Designing a nanobody against a DUF7768 domain-containing protein

A glutamine on one of the target's helices lies at the centre of this site, offering both hydrogen bonds and a side chain to lean against. The target is a DUF7768 domain-containing protein from Caudoviricetes, the tailed phages, and the binder is a nanobody. All structures and binding effects here are computed, and only experiments could confirm them.

Target sequence: MILKVQEEQERPLKLSMDFTLDTERINNMNLVIIESPFAASETHTVEQHIEYARQCMRDSLMRGESPYASHLLYTQEGILDDLSPSERKMGIEAGFKWRDVSELTVFYVDYGYSSGMQLGLQDCINKRKPYEIRKILGE

Starting nanobody: QVQLVESGGGLVRTGGSLRLSCAASGSTDPILQVKWYRQAPGLQREWIATIFRFGPDTYASSVEGRFTGSRENEETVYLYLNNLEPEDTAVYYCEVDLMDDFEFYWGQGTQVTVSS

In silico complex, binder last:
């Protein structure tokens, strides 16, 4: 049988440039805690808050940050029920633990503050962690 | 048990002012936020203001510019009702969230009556 060793050794890995990770970019990204409303308010529904939080996550990613939004993650079906006081408390506490390893907390305030954001701000103060305020809608 | 007391209502003429008080007792947790509502006879309860521990307070468009909230201390929040109109006649309620207490508390309400 004919063996084509040299030709097959040059068979390219059909890797697109899309699969090449930039290790230096990853190492330089800041871990960012995203604070925005989730629960329905007098002016906005849960669905509106979820969509806004997704926009906040996108804004943070476009700035080159590594964002984490526990209120988007923990409230998915089958994880925690934010309408249960004990489960809401559990989710908030678990999310606050992630702040311990973050470089920044960002409060997105286009829809104002929520009770969860109030607690998040107090956690920043208690831990002496930096934070900043952002708006991304319209103005 | 946490007890919530609204006070400061009364009878006032059009254009007058009142200061409502929302006081929580029976807990060591400070107030995280207070929502003010009102209910006129035969109408559904209407949200009118939210007074936050942190950040700017928010108001319904029907009262913005006339009503102003403030925090007196960790257990008491005020709502200043200015330039009152007969349409402001209602029972006023506060709903209190305490810090680290994931339950909501309501009072019995305080009556505001605005006469022409």

Numbering runs sequentially along each chain, without an antibody scheme. The central glutamine is Q118, on a helical stretch with S115, L119, L121, Q122 and I125. The target also presents a helical patch at R88, K89 and I92, and loops bearing E42 and Y113. Each round mutates the baseline, the best design so far, and mutated positions always belong to the binder.

1. In CDR1, L32 rests against target S115, Q118 and L119, while R53 in CDR2 makes a backbone hydrogen bond with Q118. Which is predicted to bind more strongly, the baseline or a variant with L32H and R53H? Result: The baseline. The variant cannot be placed reliably on the target. A polar ring may suit leucine's partly greasy niche poorly, but either histidine could be responsible.

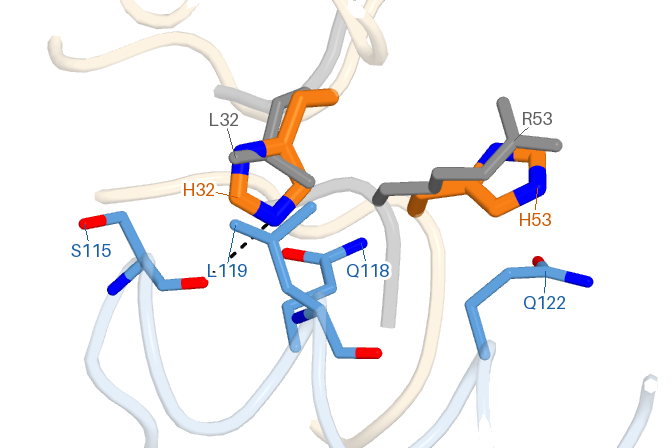
L32H and R53H near target S115, Q118, L119 and Q122, with old side chains gray, new ones orange and target residues blue. The close-ups each come from a single predicted structure, whose polar contacts are dashed; some don't hold up in repeat predictions, and the text doesn't count them.

2. F102 in CDR3 lies against target R88, K89, I92 and L119. What is F102L likely to do to binding? Result: Likely diminish it, and no dependable binding mode emerges. Leucine is still hydrophobic, but probably cannot cover I92 and the long carbon stems of R88 and K89 as a flat ring does.

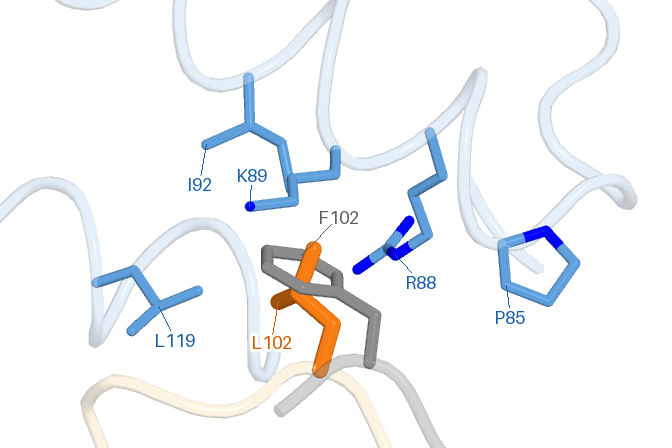
F102L beside target R88, K89, I92 and L119.

3. F52 in CDR2 contacts target Y113 and Q118, and D97 in CDR3 grazes S115. Does a variant with F52W and D97Q retain, exceed or fall short of the baseline's predicted binding? Result: It exceeds it and becomes the baseline. W52 keeps the old contacts and adds S114 and S115, while Q97 still only grazes S115. The broader ring is a plausible cause, though removing a charge at the interface may also contribute.

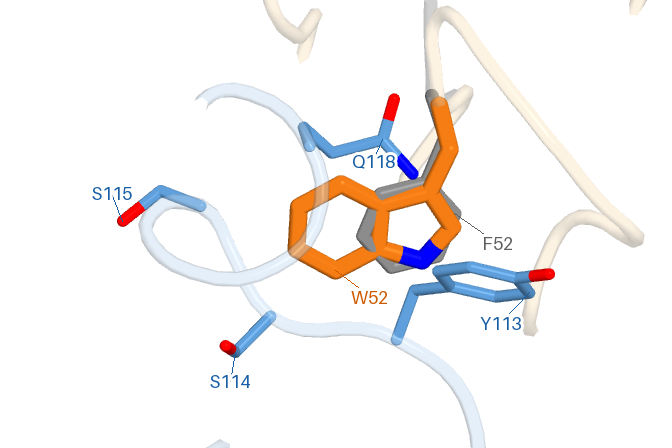
F52W beside target Y113, S114, S115 and Q118.

4. F54 in CDR2 makes a backbone hydrogen bond with target Q118 and lies across Q118, L121, Q122 and I125. F102 covers the patch around I92. Are F54S and F102I together likely to strengthen binding? Result: No, they probably weaken it greatly. The modelled complex is too uncertain to read. Removing both rings presumably strips away much of the buried hydrophobic surface, though their shares cannot be separated.

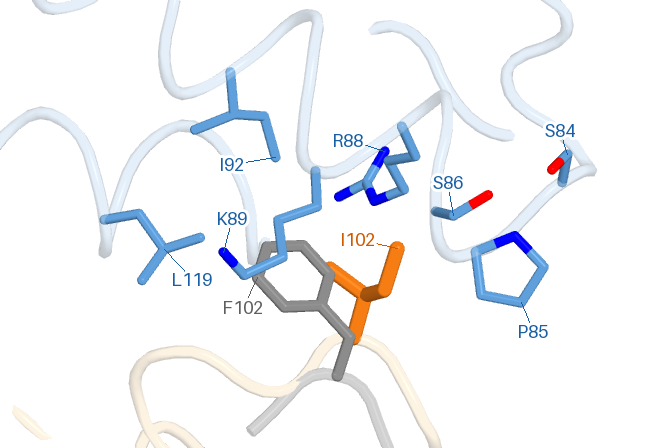
F102I beside target R88, K89, I92 and L119.

5. L32 sits against target S115, Q118 and L119, and M99 in CDR3 lies by Q122. Do L32I and M99W help or hurt predicted binding? Result: They hurt it badly, leaving no trustworthy pose. Isoleucine branches closer to the backbone than leucine, and tryptophan is bulkier and stiffer than methionine, so either might fit poorly against the helix.

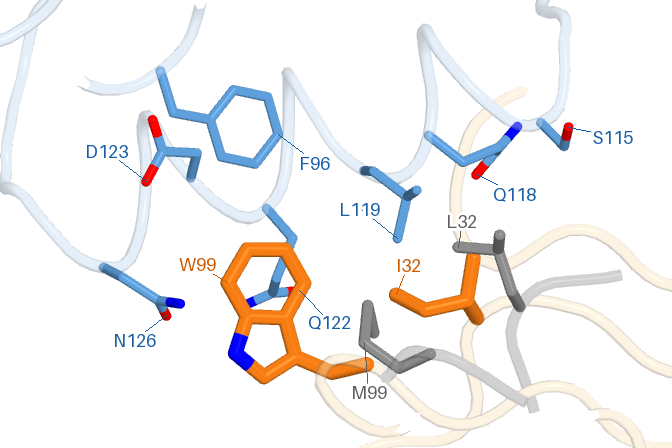
M99W and L32I near target S115, Q118, L119 and Q122.

6. F54H changes only the ring that spans target Q118, L121, Q122 and I125. Rank it against the baseline: which should bind more strongly? Result: The baseline, by a wide predicted margin. The variant finds no convincing placement. An aromatic ring alone seems insufficient, probably because histidine is smaller and more polar than the surface of L121 and I125 favors.

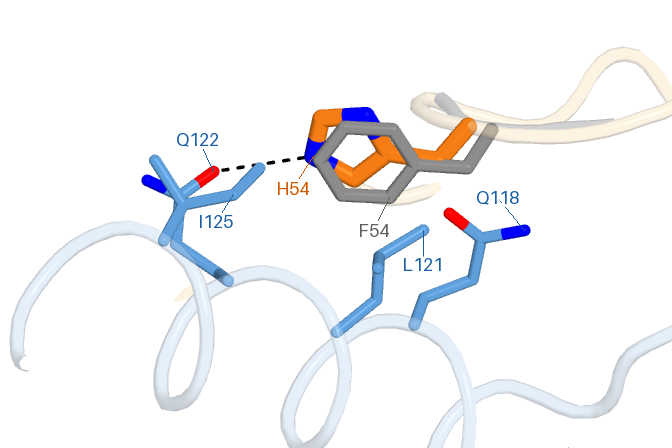
F54H beside target Q118, L121, Q122 and I125.

7. P56 in CDR2 rests on target Y113, and F102 meets R88, K89, I92 and L119. What are P56L and F102W likely to do to binding? Result: Likely diminish it sharply. With no reliable structure, the reason is open. Losing proline could loosen CDR2, or tryptophan could be too wide for phenylalanine's place.

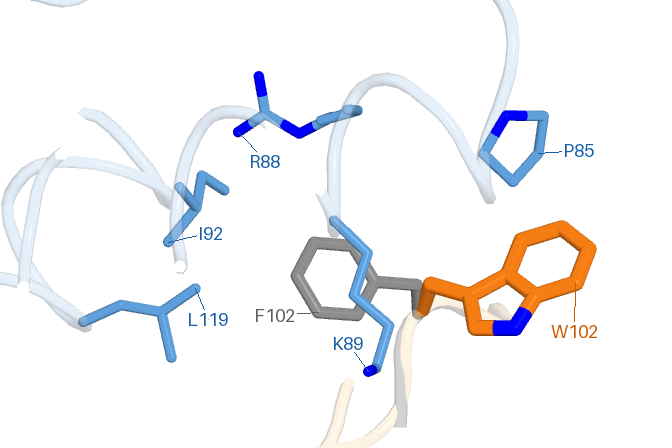
F102W, with the variant laid onto the earlier design's pose, near target R88, K89, I92 and L119.

8. F54 lies over target L121 and I125, and F102 against the patch around I92. Determine how a variant with F54V and F102Y compares with the baseline in predicted binding. Result: It falls far short, and its position on the target is unresolved. Valine gives up much of the ring's reach, whereas tyrosine only adds a hydroxyl. That makes F54V the likelier culprit, although this pair cannot prove it.

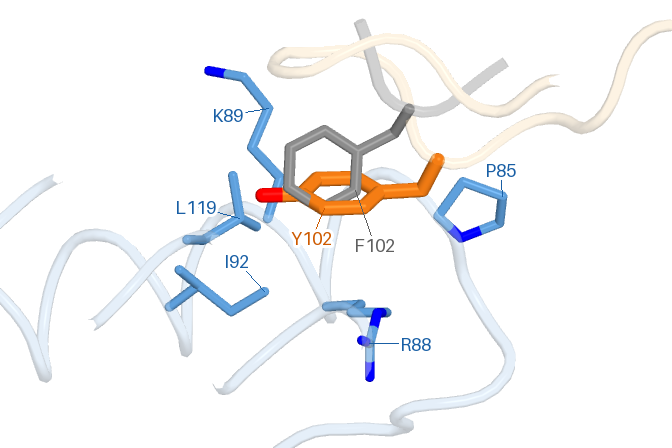
F102Y beside target R88, K89, I92 and L119.

9. L32 touches target S115, Q118 and L119, and F54 extends along the same helix to I125. Are L32V and F54L likely to strengthen binding? Result: No, a large loss is predicted, with no credible docking arrangement. Both replacements are hydrophobic but smaller, which suggests that size and shape matter along this helix as well as greasiness.

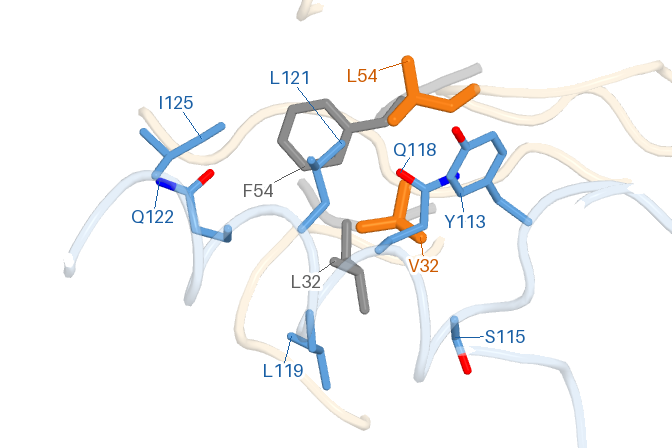
F54L and L32V near target S115, Q118, L119, L121, Q122 and I125.

10. K35 in CDR1 forms a salt bridge with target E42. In this baseline, R53 hydrogen-bonds to Q122 besides making its backbone bond with Q118. Do K35Y and R53L help or hurt? Result: They are predicted to hurt severely, and the complex cannot be modelled with confidence. Tyrosine cannot supply the charge for E42, and leucine's side chain cannot hydrogen-bond, so either loss could matter.

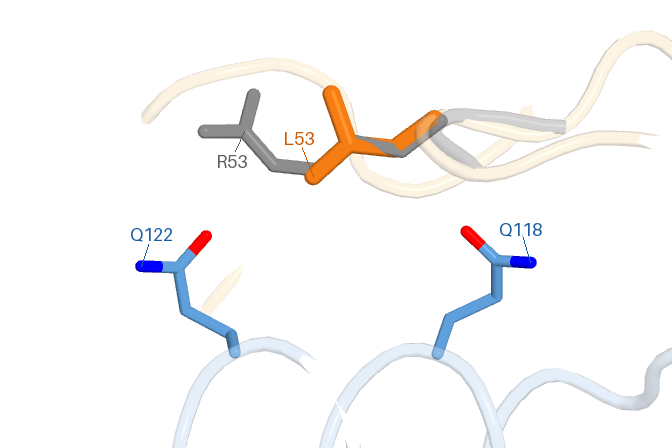
R53L, with the variant laid onto the earlier design's pose, near target Q118 and Q122.

11. G55, between F54 and P56 in CDR2, only brushes target Y113. Which is expected to bind more strongly, G55P or the baseline? Result: The variant appears stronger and is carried forward. P55 also just brushes Y113, so contacts do not explain the gain. Proline restricts the backbone far more than glycine and may hold the loop in its binding shape.

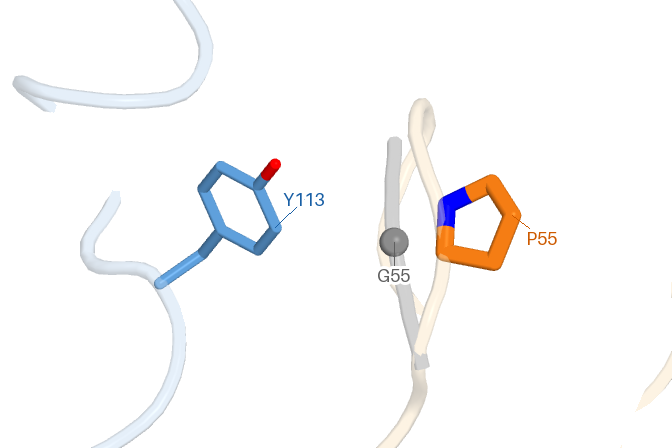
G55P beside target Y113.

12. R53 makes hydrogen bonds with target Q118, through backbone, and with Q122. What is R53L alone likely to do to binding? Result: Likely diminish it greatly, with no well-defined pose remaining. Leucine could in principle keep a backbone bond, so the loss suggests that arginine's long, polar side chain matters, perhaps through Q122.

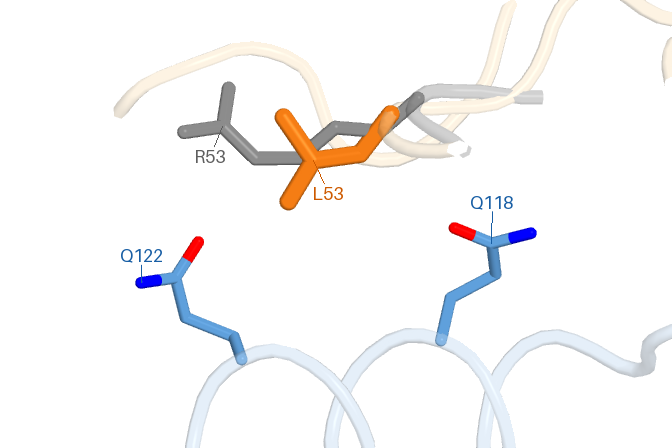
R53L beside target Q118 and Q122.

13. T50 in CDR2 lightly touches target E42, and F54 spans Q118, L121, Q122 and I125. Does a variant with T50S and F54I retain, exceed or fall short of the baseline's predicted binding? Result: It falls well short. S50 makes no lasting contact. I54 keeps the backbone bond with Q118 but nestles only against L121. Elsewhere, R53 loses its bond with Q118 and binder W47 loses contact with target T43. A new hydrogen bond from Q97 to S115 and contact between F102 and L119 do not compensate. Reduced coverage of the helix is a likely cause, though T50S may contribute.

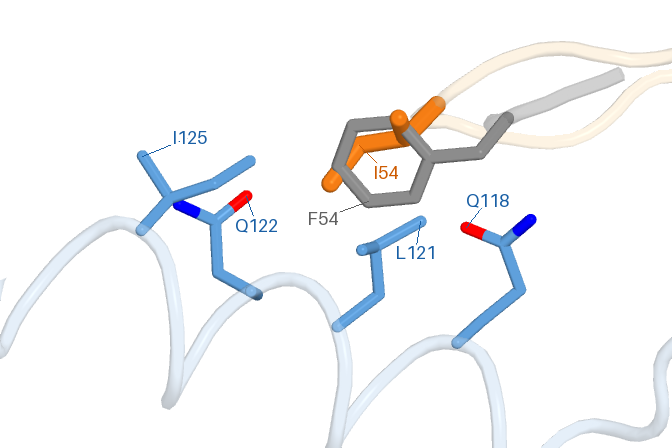
F54I beside target Q118, L121, Q122 and I125.

14. Q97 skims target S115, and F102 in this baseline lies against R88, K89 and I92. Are Q97L and F102Q likely to strengthen binding? Result: No, they probably weaken it a great deal. No clear bound arrangement is found. A flexible amide seems a poor substitute for a ring over I92, but the part played by Q97L is unknown.

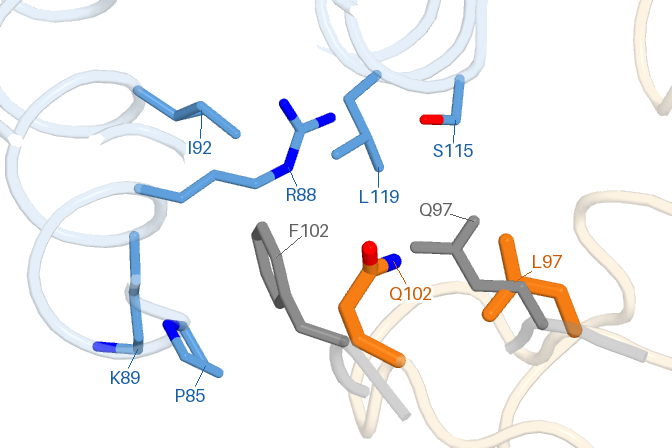
F102Q and Q97L near target R88, K89, I92 and S115.

15. F102G removes the side chain that meets target R88, K89 and I92. Does it help or hurt predicted binding? Result: It hurts greatly, and the nanobody has no reliable placement. As a lone mutation, it shows how much the prediction depends on this position. Glycine presumably leaves the patch uncovered and may also make CDR3 floppier.

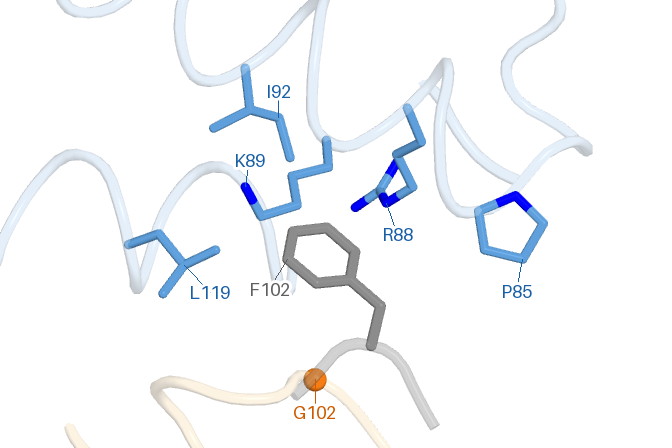
F102G beside target R88, K89 and I92.

16. Q33 in CDR1 just reaches target S115, while T58 in CDR2 has no persistent contact. Rank a variant with Q33S and T58Q against the baseline: which should bind more strongly? Result: The variant appears stronger and becomes the baseline. S33 has no regular contact with the target, and the longer Q58 lightly touches Y111, G112 and Y113. Extra reach toward that loop or less crowding near S115 could help, but such faint contacts do not settle the cause.

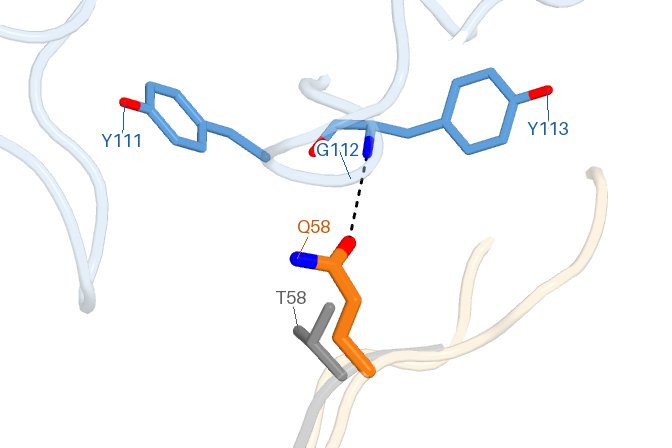
T58Q beside target Y111, G112 and Y113.

17. M99 now lies against target L119 and Q122, and F102 against R88, K89 and I92. What are M99L and F102Y likely to do to binding? Result: Likely little or nothing, so the baseline stays. L99 keeps Q122 but loses L119, and Y102 keeps K89 and I92 but loses R88. Tyrosine preserves the six-membered ring, which probably explains why it is tolerated here and adds to the suspicion of F54V in round 8.

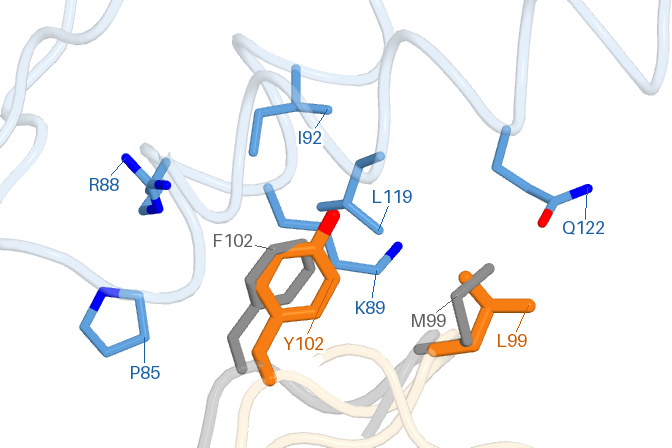
F102Y and M99L near target R88, K89, I92, L119 and Q122.

18. P56 sits on target Y113, and F102 on R88, K89 and I92. Determine whether a variant with P56V and F102N retains, exceeds or falls short of the baseline's predicted binding. Result: It falls far short. V56 hardly reaches Y113, and N102 makes no consistent contact. Losing ring packing at two separate parts of the site probably explains the drop, though neither mutation is isolated.

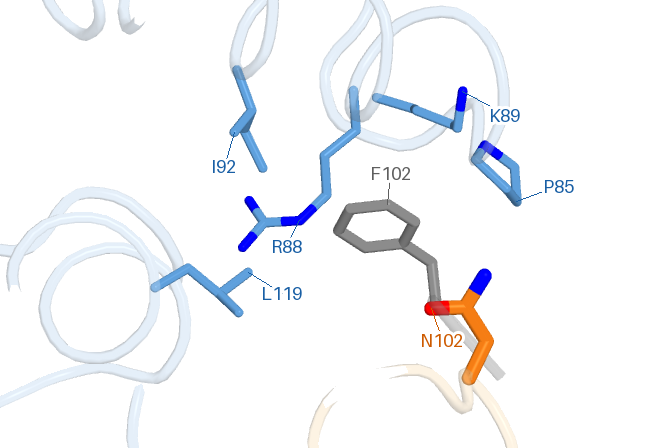
F102N beside target R88, K89 and I92.

The best design is the baseline from round 16, carrying Q33S, F52W, G55P, T58Q and D97Q. It is predicted to bind far better than the starting nanobody, with a confidently modelled interface.

Final sequence: QVQLVESGGGLVRTGGSLRLSCAASGSTDPILSVKWYRQAPGLQREWIATIWRFPPDQYASSVEGRFTGSRENEETVYLYLNNLEPEDTAVYYCEVQLMDDFEFYWGQGTQVTVSS

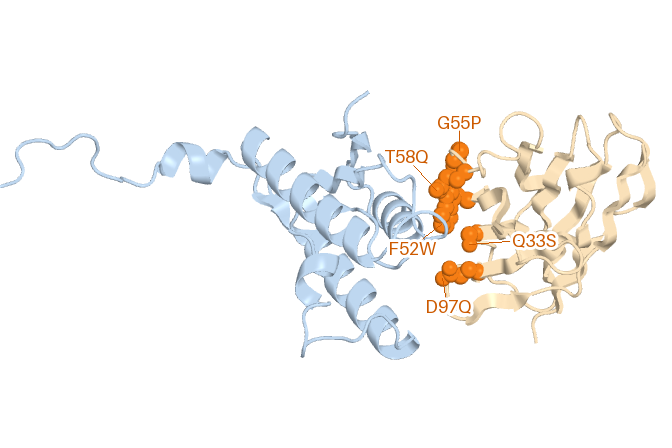
The final complex, with the target pale blue, the binder pale orange and side chains that differ from the start as orange spheres.

The predictions favor a binder that covers the target's Q118 helix closely. Binder position 54 suits phenylalanine, spread over Q118, L121, Q122 and I125, and position 53 suits arginine, with hydrogen bonds to Q118 and Q122. L32 and M99 cover the L119 side, although neither was changed alone. On the patch of R88, K89 and I92, position 102 favors phenylalanine, with tyrosine tolerated alongside M99L.

Near target Y113, the favored design has tryptophan at 52 and prolines at 55 and 56. Of the retained mutations, only G55P earns individual credit, since the others arrived in pairs. Target E42 is met by a salt bridge from K35, a hydrogen bond from framework Y37 and packing from framework W47.

The predictions argue against smaller or more polar side chains at 54, non-aromatic ones at 102 and leucine at 53. Replacing L32, K35 or P56 also looks risky, though that evidence comes only from paired mutations.